Designing a minibinder against a Phascolarctobacterium conserved domain protein

This site mixes leucine, isoleucine and tyrosine side chains with charged and polar ones on a largely helical surface. A binder has to cover the oily parts while leaving the charges either paired or in water. The target is a conserved domain protein from Phascolarctobacterium, possibly just one domain of it, and the binder has 93 residues.

Target sequence: MSLTEQEKLGVMLFHKRNQLGLRQADVAKRIHMQTPTISTYECGVVKNITLATRIKIAQVLDLSLEEILYDSEKDCLKLRRLKE

Starting binder: SFRNKFREKVKAVEKILDKLSFEEIDRFLEYDEEFEKEGEKIVASVPKSKRKIVRALLNLNAIASNIVLVVGDPDAAKLAKEIGDIIEEVIND

Predicted structure:
Amino acid sequence: MSLTEQEKLGVMLFHKRNQLGLRQADVAKRIHMQTPTISTYECGVVKNITLATRIKIAQVLDLSLEEILYDSEKDCLKLRRLKE
Amino acid sequence: SFRNKFREKVKAVEKILDKLSFEEIDRFLEYDEEFEKEGEKIVASVPKSKRKIVRALLNLNAIASNIVLVVGDPDAAKLAKEIGDIIEEVIND
């Protein structure tokens, strides 16, 4: 039932990216990464996304540090159920 | 509330952080195992109801500290101290 930290982050990134109408390739280009790398972050398979990468992605996706640093467990659970 | 104090400090840290280039952000300590271990000890020392906010405050403190380490920003140094004071308040509440 409980999502891991990387799964919670991945769900948040996916949701915000879609809210902004951005493709994974758009994010990858802005932070100089490959598109598949963004996909792995959103799927929650990368256990330790570096602090620098989290900050850069947050800036590209207009996510606040509050959203990144403070667990939004309720919202993550809703999004996971929809994806399932 | 402590959540409001956290939000206020987040906004202050974001304001400084927005001035940094991605090259400067890339210089943040990418692997700081000892800081993470020390932070987890602090989190474990408080009741479960306080752990989420304490962990969030510690992570914000780490960002402010990295800004100081990378660019020497005096406002970031002040924020790091203020965030530390808030952590103490939460622990002692």
């Amino acid at each position: 039932m409980s999502l891991t930290e990387q799964e919670k982050l991945g769900v948040m990134l996916f949701h915000k990216r879609n809210q902004l109408g951005l493709r994974q390739a758009d994010v990858a280009k802005r932070i100089h990464m490959q598109t598949p790398t963004i996909s792995t972050y959103e799927c929650g398979v990368v256990k330790n996304i570096t602090l620098a990468t989290r900050i850069k992605i947050a800036q590209v996706l207009d996510l606040s540090l509050e959203e990144i640093l403070y667990d939004s467990e309720k919202d993550c659970l809703k999004l996971r159920r929809l994806k399932e | 509330s402590f959540r409001n104090k956290f939000r206020e400090k987040v906004k202050a840290v974001e304001k400084i952080l927005d001035k940094l280039s991605f090259e400067e952000i890339d210089r943040f300590l990418e692997y700081d195992e000892e800081f993470e271990k020390e932070g987890e000890k602090i989190v474990a020392s408080v009741p479960k109801s306080k752990r989420k906010i304490v962990r969030a405050l510690l992570n914000l403190n780490a960002i402010a500290s990295n800004i100081v380490l990378v660019v020497g920003d005096p406002d970031a140094a002040k924020l790091a101290k203020e965030i530390g004071d808030i952590i103490e308040e939460v622990i002692n509440d």

All structures and binding outcomes here come from computation, not measurement. Each candidate makes substitutions in the template, the best binder so far, and these are carried forward only if predicted binding improves.

1. Problem: Only improvements make the cut. Does F to D at position 22, with I to L at position 25, qualify? Solution: It doesn't; predicted binding goes down. In helix 2, binder F22 rests against target K56, and binder I25 against target A52 and I55. The aspartate has no steady partner, and the leucine only grazes target Q59. New packing appears further along the helix, but the salt bridge from binder D26 to target K56 disappears. Neither substitution can be blamed alone.

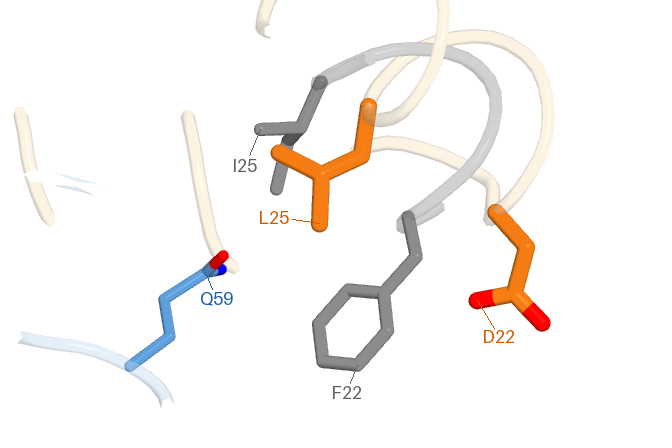
F to D at position 22 and I to L at position 25 near target Q59, with the old binder laid onto the new pose (old side chains gray, new ones orange, target residues blue). Throughout, dashed lines are the polar contacts of just the one model drawn; the text follows the consensus of the predictions, so the two can differ.

2. Problem: In which direction does N to Q at position 59 push binding? Solution: Upward, in the prediction. This helix 3 residue still lies against target L69 and adds a hydrogen bond to target R54. The extra methylene probably helps it reach across the interface. This candidate becomes the template.

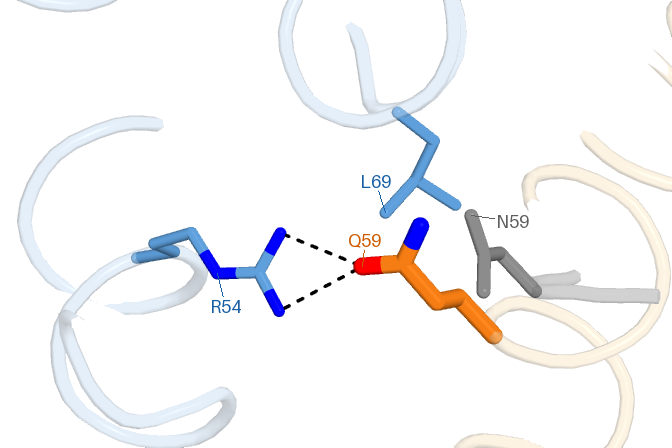
N to Q at position 59, with target R54 and L69.

3. Problem: Is binding lower or higher after R to K at position 7 and A to G at position 62? Solution: Predicted binding is lower. In helix 1, lysine still touches target E66 but lacks arginine's salt bridge. In helix 3, glycine gives up a faint contact with target L51 and may loosen the helix. Either could be responsible.

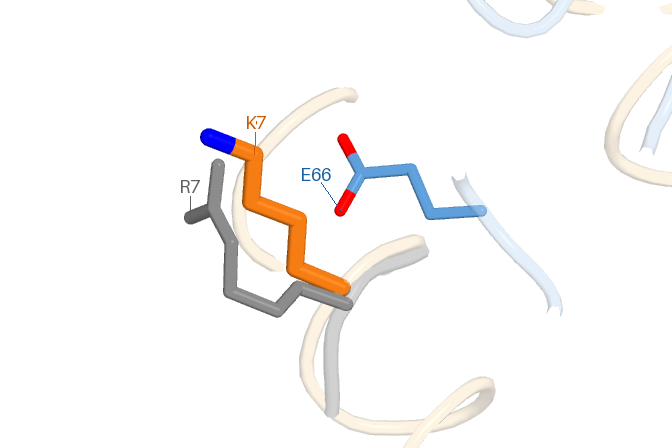
R to K at position 7, with target E66.

4. Problem: Does F to N at position 22 qualify as an improvement? Solution: It doesn't; modelled binding falls. The ring spans target K56, Q59 and V60, whereas asparagine reaches only K56. A small amide seems a poor replacement for that broad nonpolar cover.

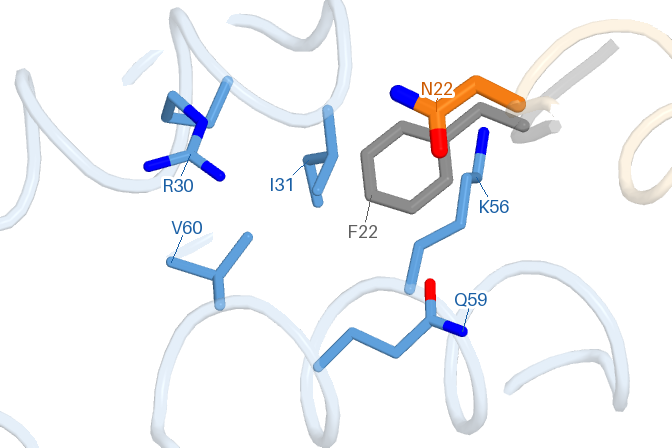
F to N at position 22, with target K56, Q59 and V60.

5. Problem: Which way does I to W at position 63 move binding? Solution: Far downward, by prediction. Binder I63, in helix 3, nestles among target L51, I55 and L65. With tryptophan, the binder cannot be placed reliably, probably because the indole is too bulky for this hydrophobic patch.

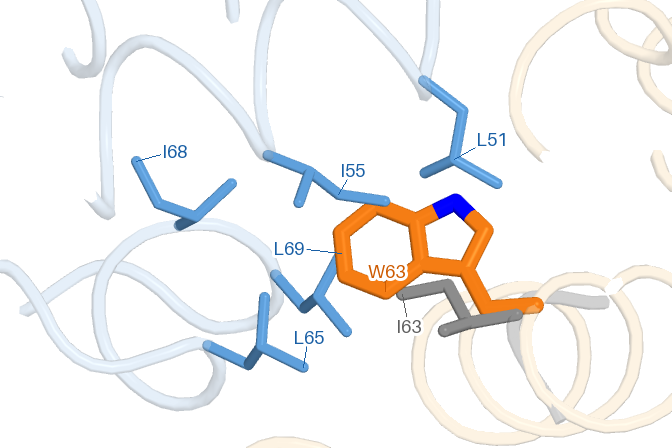
I to W at position 63, laid onto the earlier design's pose, with target L51, I55 and L65.

6. Problem: Is binding lower or higher after I to H at position 63? Solution: Computed binding is much lower. Histidine keeps target L51 and I55 but loses L65, and a new hydrogen bond from binder K52 to the target Y70 backbone does not compensate. A flat, polar ring apparently fits these aliphatic neighbours badly.

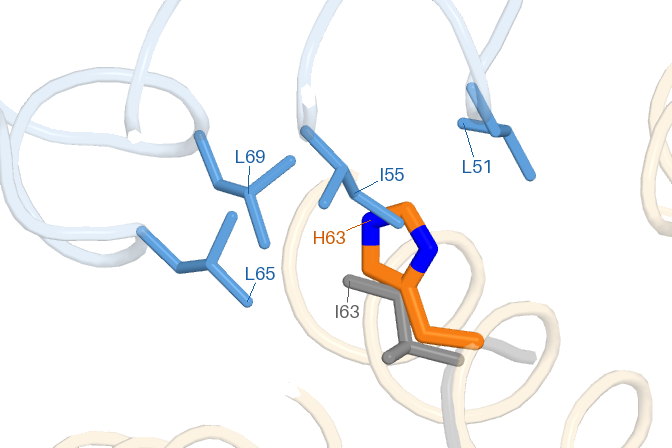
I to H at position 63, with target L51, I55, L65 and L69.

7. Problem: Does E to K at position 14, with F to D at position 22, make the cut? Solution: It doesn't; predicted binding drops sharply. In the template, E14 of helix 1 hydrogen-bonds to the target L65 backbone, and binder F22 covers target K56, Q59 and V60. Lysine cannot accept a hydrogen bond and aspartate offers little nonpolar surface, so both may hurt, but the candidate's placement is too uncertain to tell.

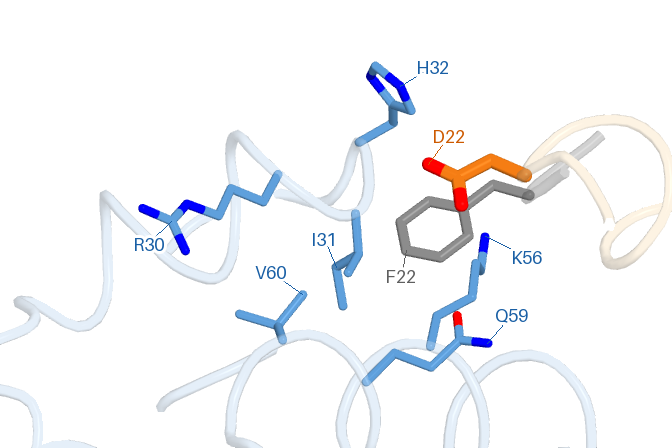
F to D at position 22, with target K56, Q59 and V60.

8. Problem: In which direction does F to I at position 6 push binding? Solution: Downward, as modelled. From helix 1, binder F6 lies against target E66, L69 and Y70. Isoleucine holds none of them steadily and the binder shifts, suggesting that the ring's reach helps seat it.

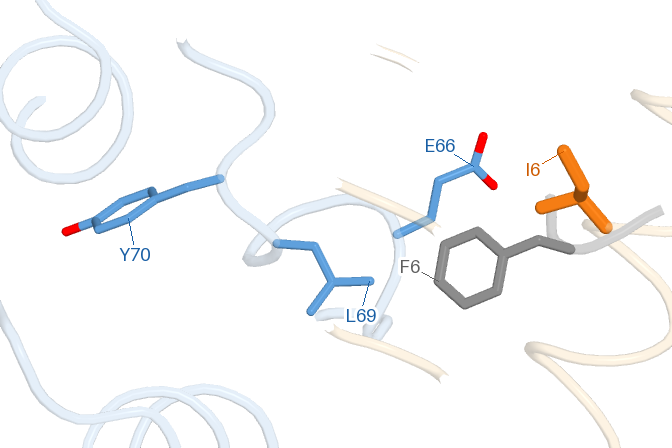
F to I at position 6, with target E66, L69 and Y70.

9. Problem: Is binding lower or higher after F to Y at position 22? Solution: Lower, in the prediction. Tyrosine keeps target K56 but trades target Q59 and V60 for I31. Aromaticity alone seems insufficient, perhaps because the hydroxyl makes the ring sit differently.

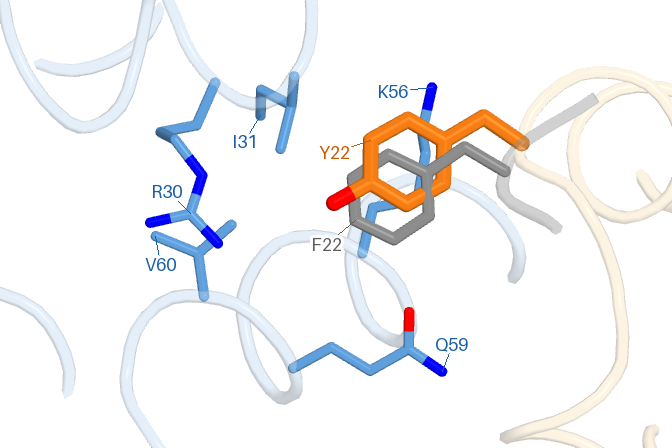
F to Y at position 22, with target I31, K56, Q59 and V60.

10. Problem: Does D to W at position 32 count as an improvement? Solution: It doesn't; computed binding goes down. The helix 2 aspartate only brushes target T50 and L51, while tryptophan presses against target L51 and R54. That added contact leaves the loss unexplained.

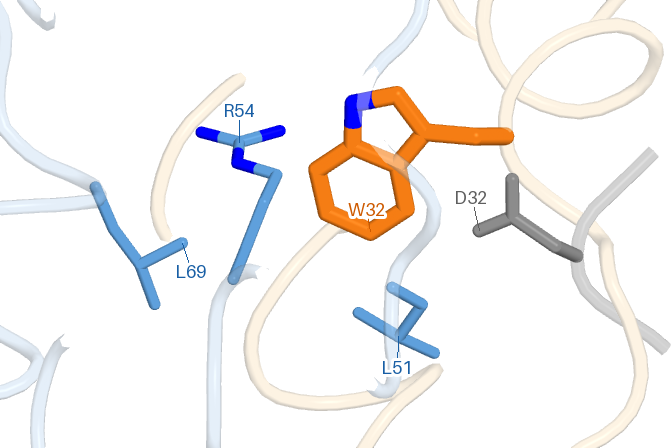
D to W at position 32, with target L51, R54 and L69 and the old binder laid onto the new pose.

11. Problem: Which way do V to A at position 10 and L to D at position 29 move binding? Solution: Upward, by prediction. In helix 2, leucine's contacts with target T50 and A52 give way to an aspartate that touches and hydrogen-bonds to T50. In helix 1, alanine only skims target L65 and E66, where valine fits closely, and binder E14 loses its backbone hydrogen bond. The new polar pairing may outweigh these losses, but neither substitution is tested alone. Both enter the template.

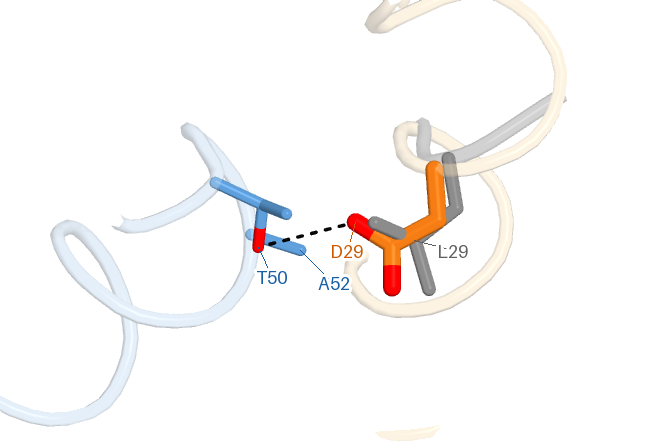
L to D at position 29, with target T50 and A52.

12. Problem: Is binding lower or higher after L to I at position 17? Solution: Neither; the prediction is essentially the same. This helix 1 residue keeps target I55 and loses target L65, while binder F22 picks up target I31. Either aliphatic shape seems acceptable, and the template keeps leucine.

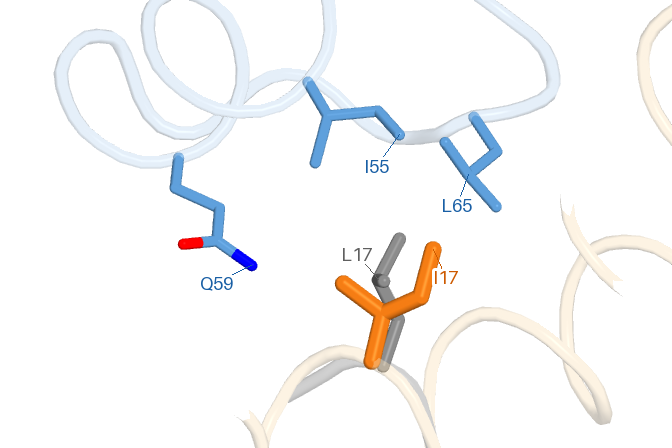
L to I at position 17, with target I55, Q59 and L65.

13. Problem: Does S to K at position 49 make the cut? Solution: It doesn't; predicted binding is flat. Neither side chain at this helix 3 position steadily touches the target, so the added charge presumably stays in water.

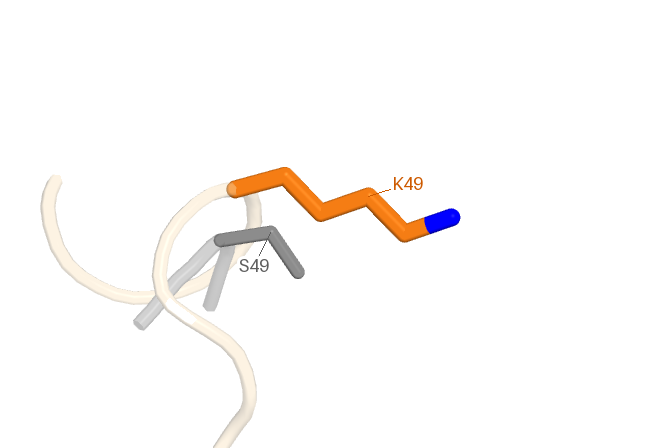
S to K at position 49, with no target residue close enough to draw.

14. Problem: In which direction does P to K at position 74 push binding? Solution: Nowhere; modelled binding stays about level. This helix 4 position has no lasting target contact with either residue, which probably explains the indifference.

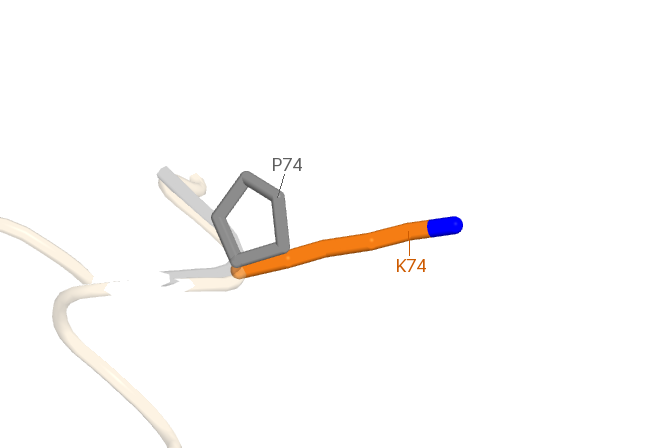
P to K at position 74, with no target residue close enough to draw.

15. Problem: Is binding lower or higher after Q to M at position 59? Solution: Neither; computed binding is about the same. Methionine keeps target L69 and exchanges the hydrogen bond to target R54 for contact with target L51, while binder E36 gains a hydrogen bond to target N48. The R54 bond thus looks replaceable, and length may matter more than polarity. Glutamine stays.

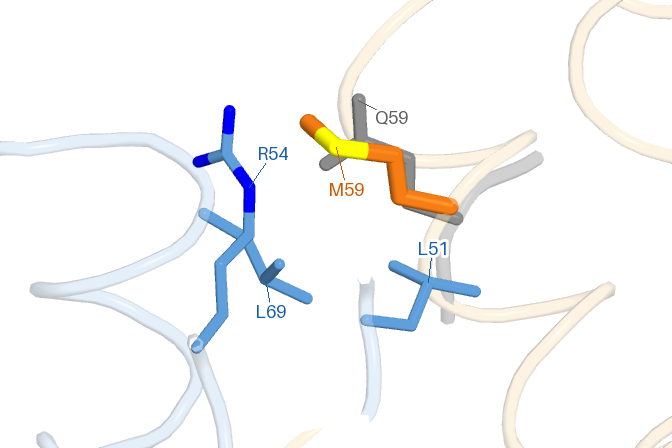
Q to M at position 59, with target L51, R54 and L69.

16. Problem: Does V to I at position 90 qualify as an improvement? Solution: It qualifies; predicted binding goes up. Neither residue in helix 4 has a steady target contact, yet binder E14 and K52 gain hydrogen bonds to the backbones of target L65 and D71, respectively. The effect is presumably indirect, perhaps through the binder's internal packing. This candidate becomes the template.

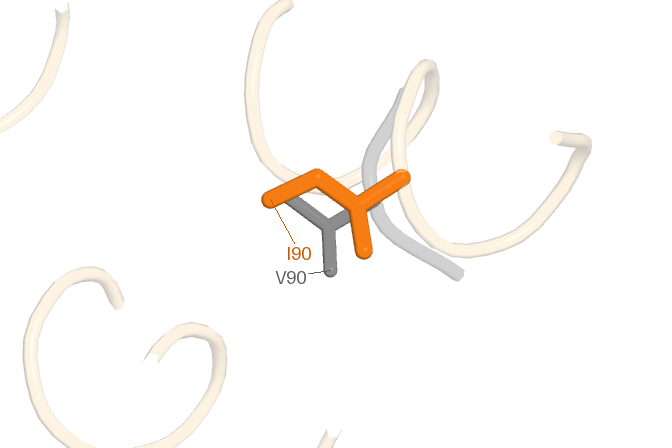
V to I at position 90, with no target residue close enough to draw.

17. Problem: Which way does R to W at position 3 move binding? Solution: Downward, as computed. Both residues reach target Y70 from helix 1, but tryptophan cannot form arginine's salt bridge with target E66. Binder K52 and I53 also leave Y70. These losses seem to outweigh gains that include a salt bridge from binder K52 to target D71.

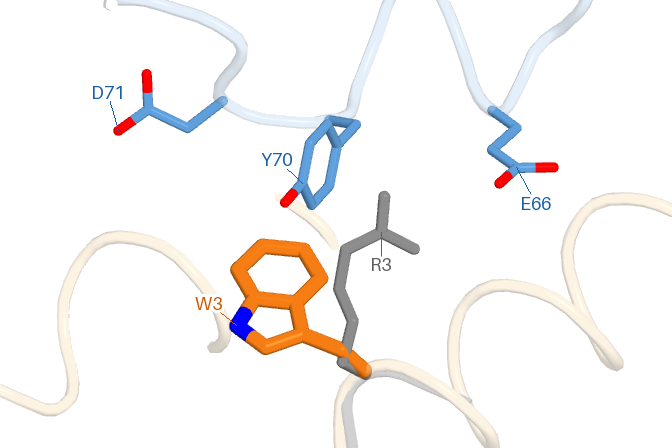
R to W at position 3, with target E66, Y70 and D71.

18. Problem: Is binding lower or higher after K to W at position 52? Solution: Predicted binding is lower. Tryptophan in helix 3 removes a like charge near target K8 and touches target Y70 and D71. However, lysine's hydrogen bond to the D71 backbone goes, and binder I53 and A56 leave Y70, suggesting that the large ring disturbs its neighbours.

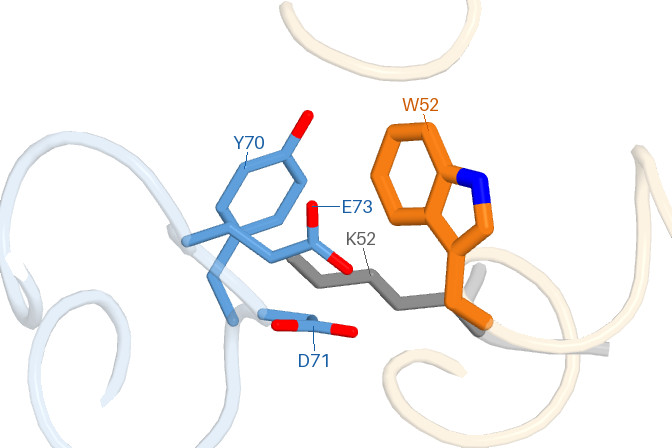
K to W at position 52, with target Y70, D71 and E73.

The best design is candidate 16, which carries V to A at position 10, L to D at position 29, N to Q at position 59 and V to I at position 90. It is predicted to bind far better than the start, with a confidently modelled interface.

Final binder: SFRNKFREKAKAVEKILDKLSFEEIDRFDEYDEEFEKEGEKIVASVPKSKRKIVRALLQLNAIASNIVLVVGDPDAAKLAKEIGDIIEEIIND

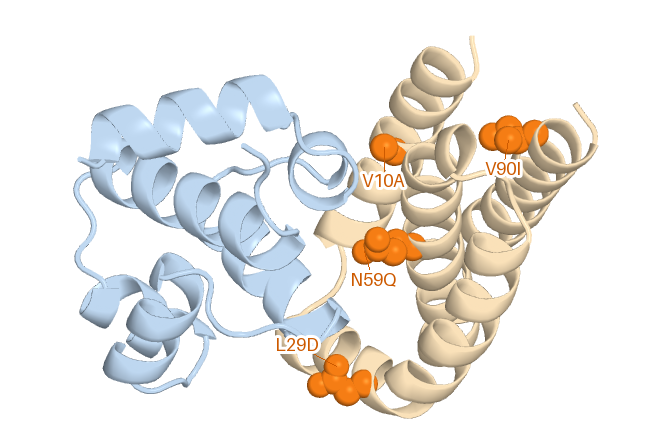
The final complex, with the target pale blue, the binder pale orange and side chains that differ from the start as orange spheres.

The predictions favor a compact aliphatic residue, isoleucine, at binder position 63 against target L51, I55 and L65, with binder L17, I25 and F28 also covering I55. They favor phenylalanine at position 6, over target E66, L69 and Y70, and at position 22, over target K56 and V60.

Around this core, the favored design pairs binder R3 and R7 with target E66, and binder D26 with target K56, while binder E14 and K52 hydrogen-bond to the target backbone. Position 59 suits a long, flexible glutamine or methionine. Aspartate at 29, facing target T50, is favored together with alanine at 10, as is isoleucine at 90, away from the interface.

The predictions argue most strongly against tryptophan or histidine at 63. They also discourage more polar residues at 22, isoleucine at 6, and tryptophan in place of the charged residues at 3, 32 and 52.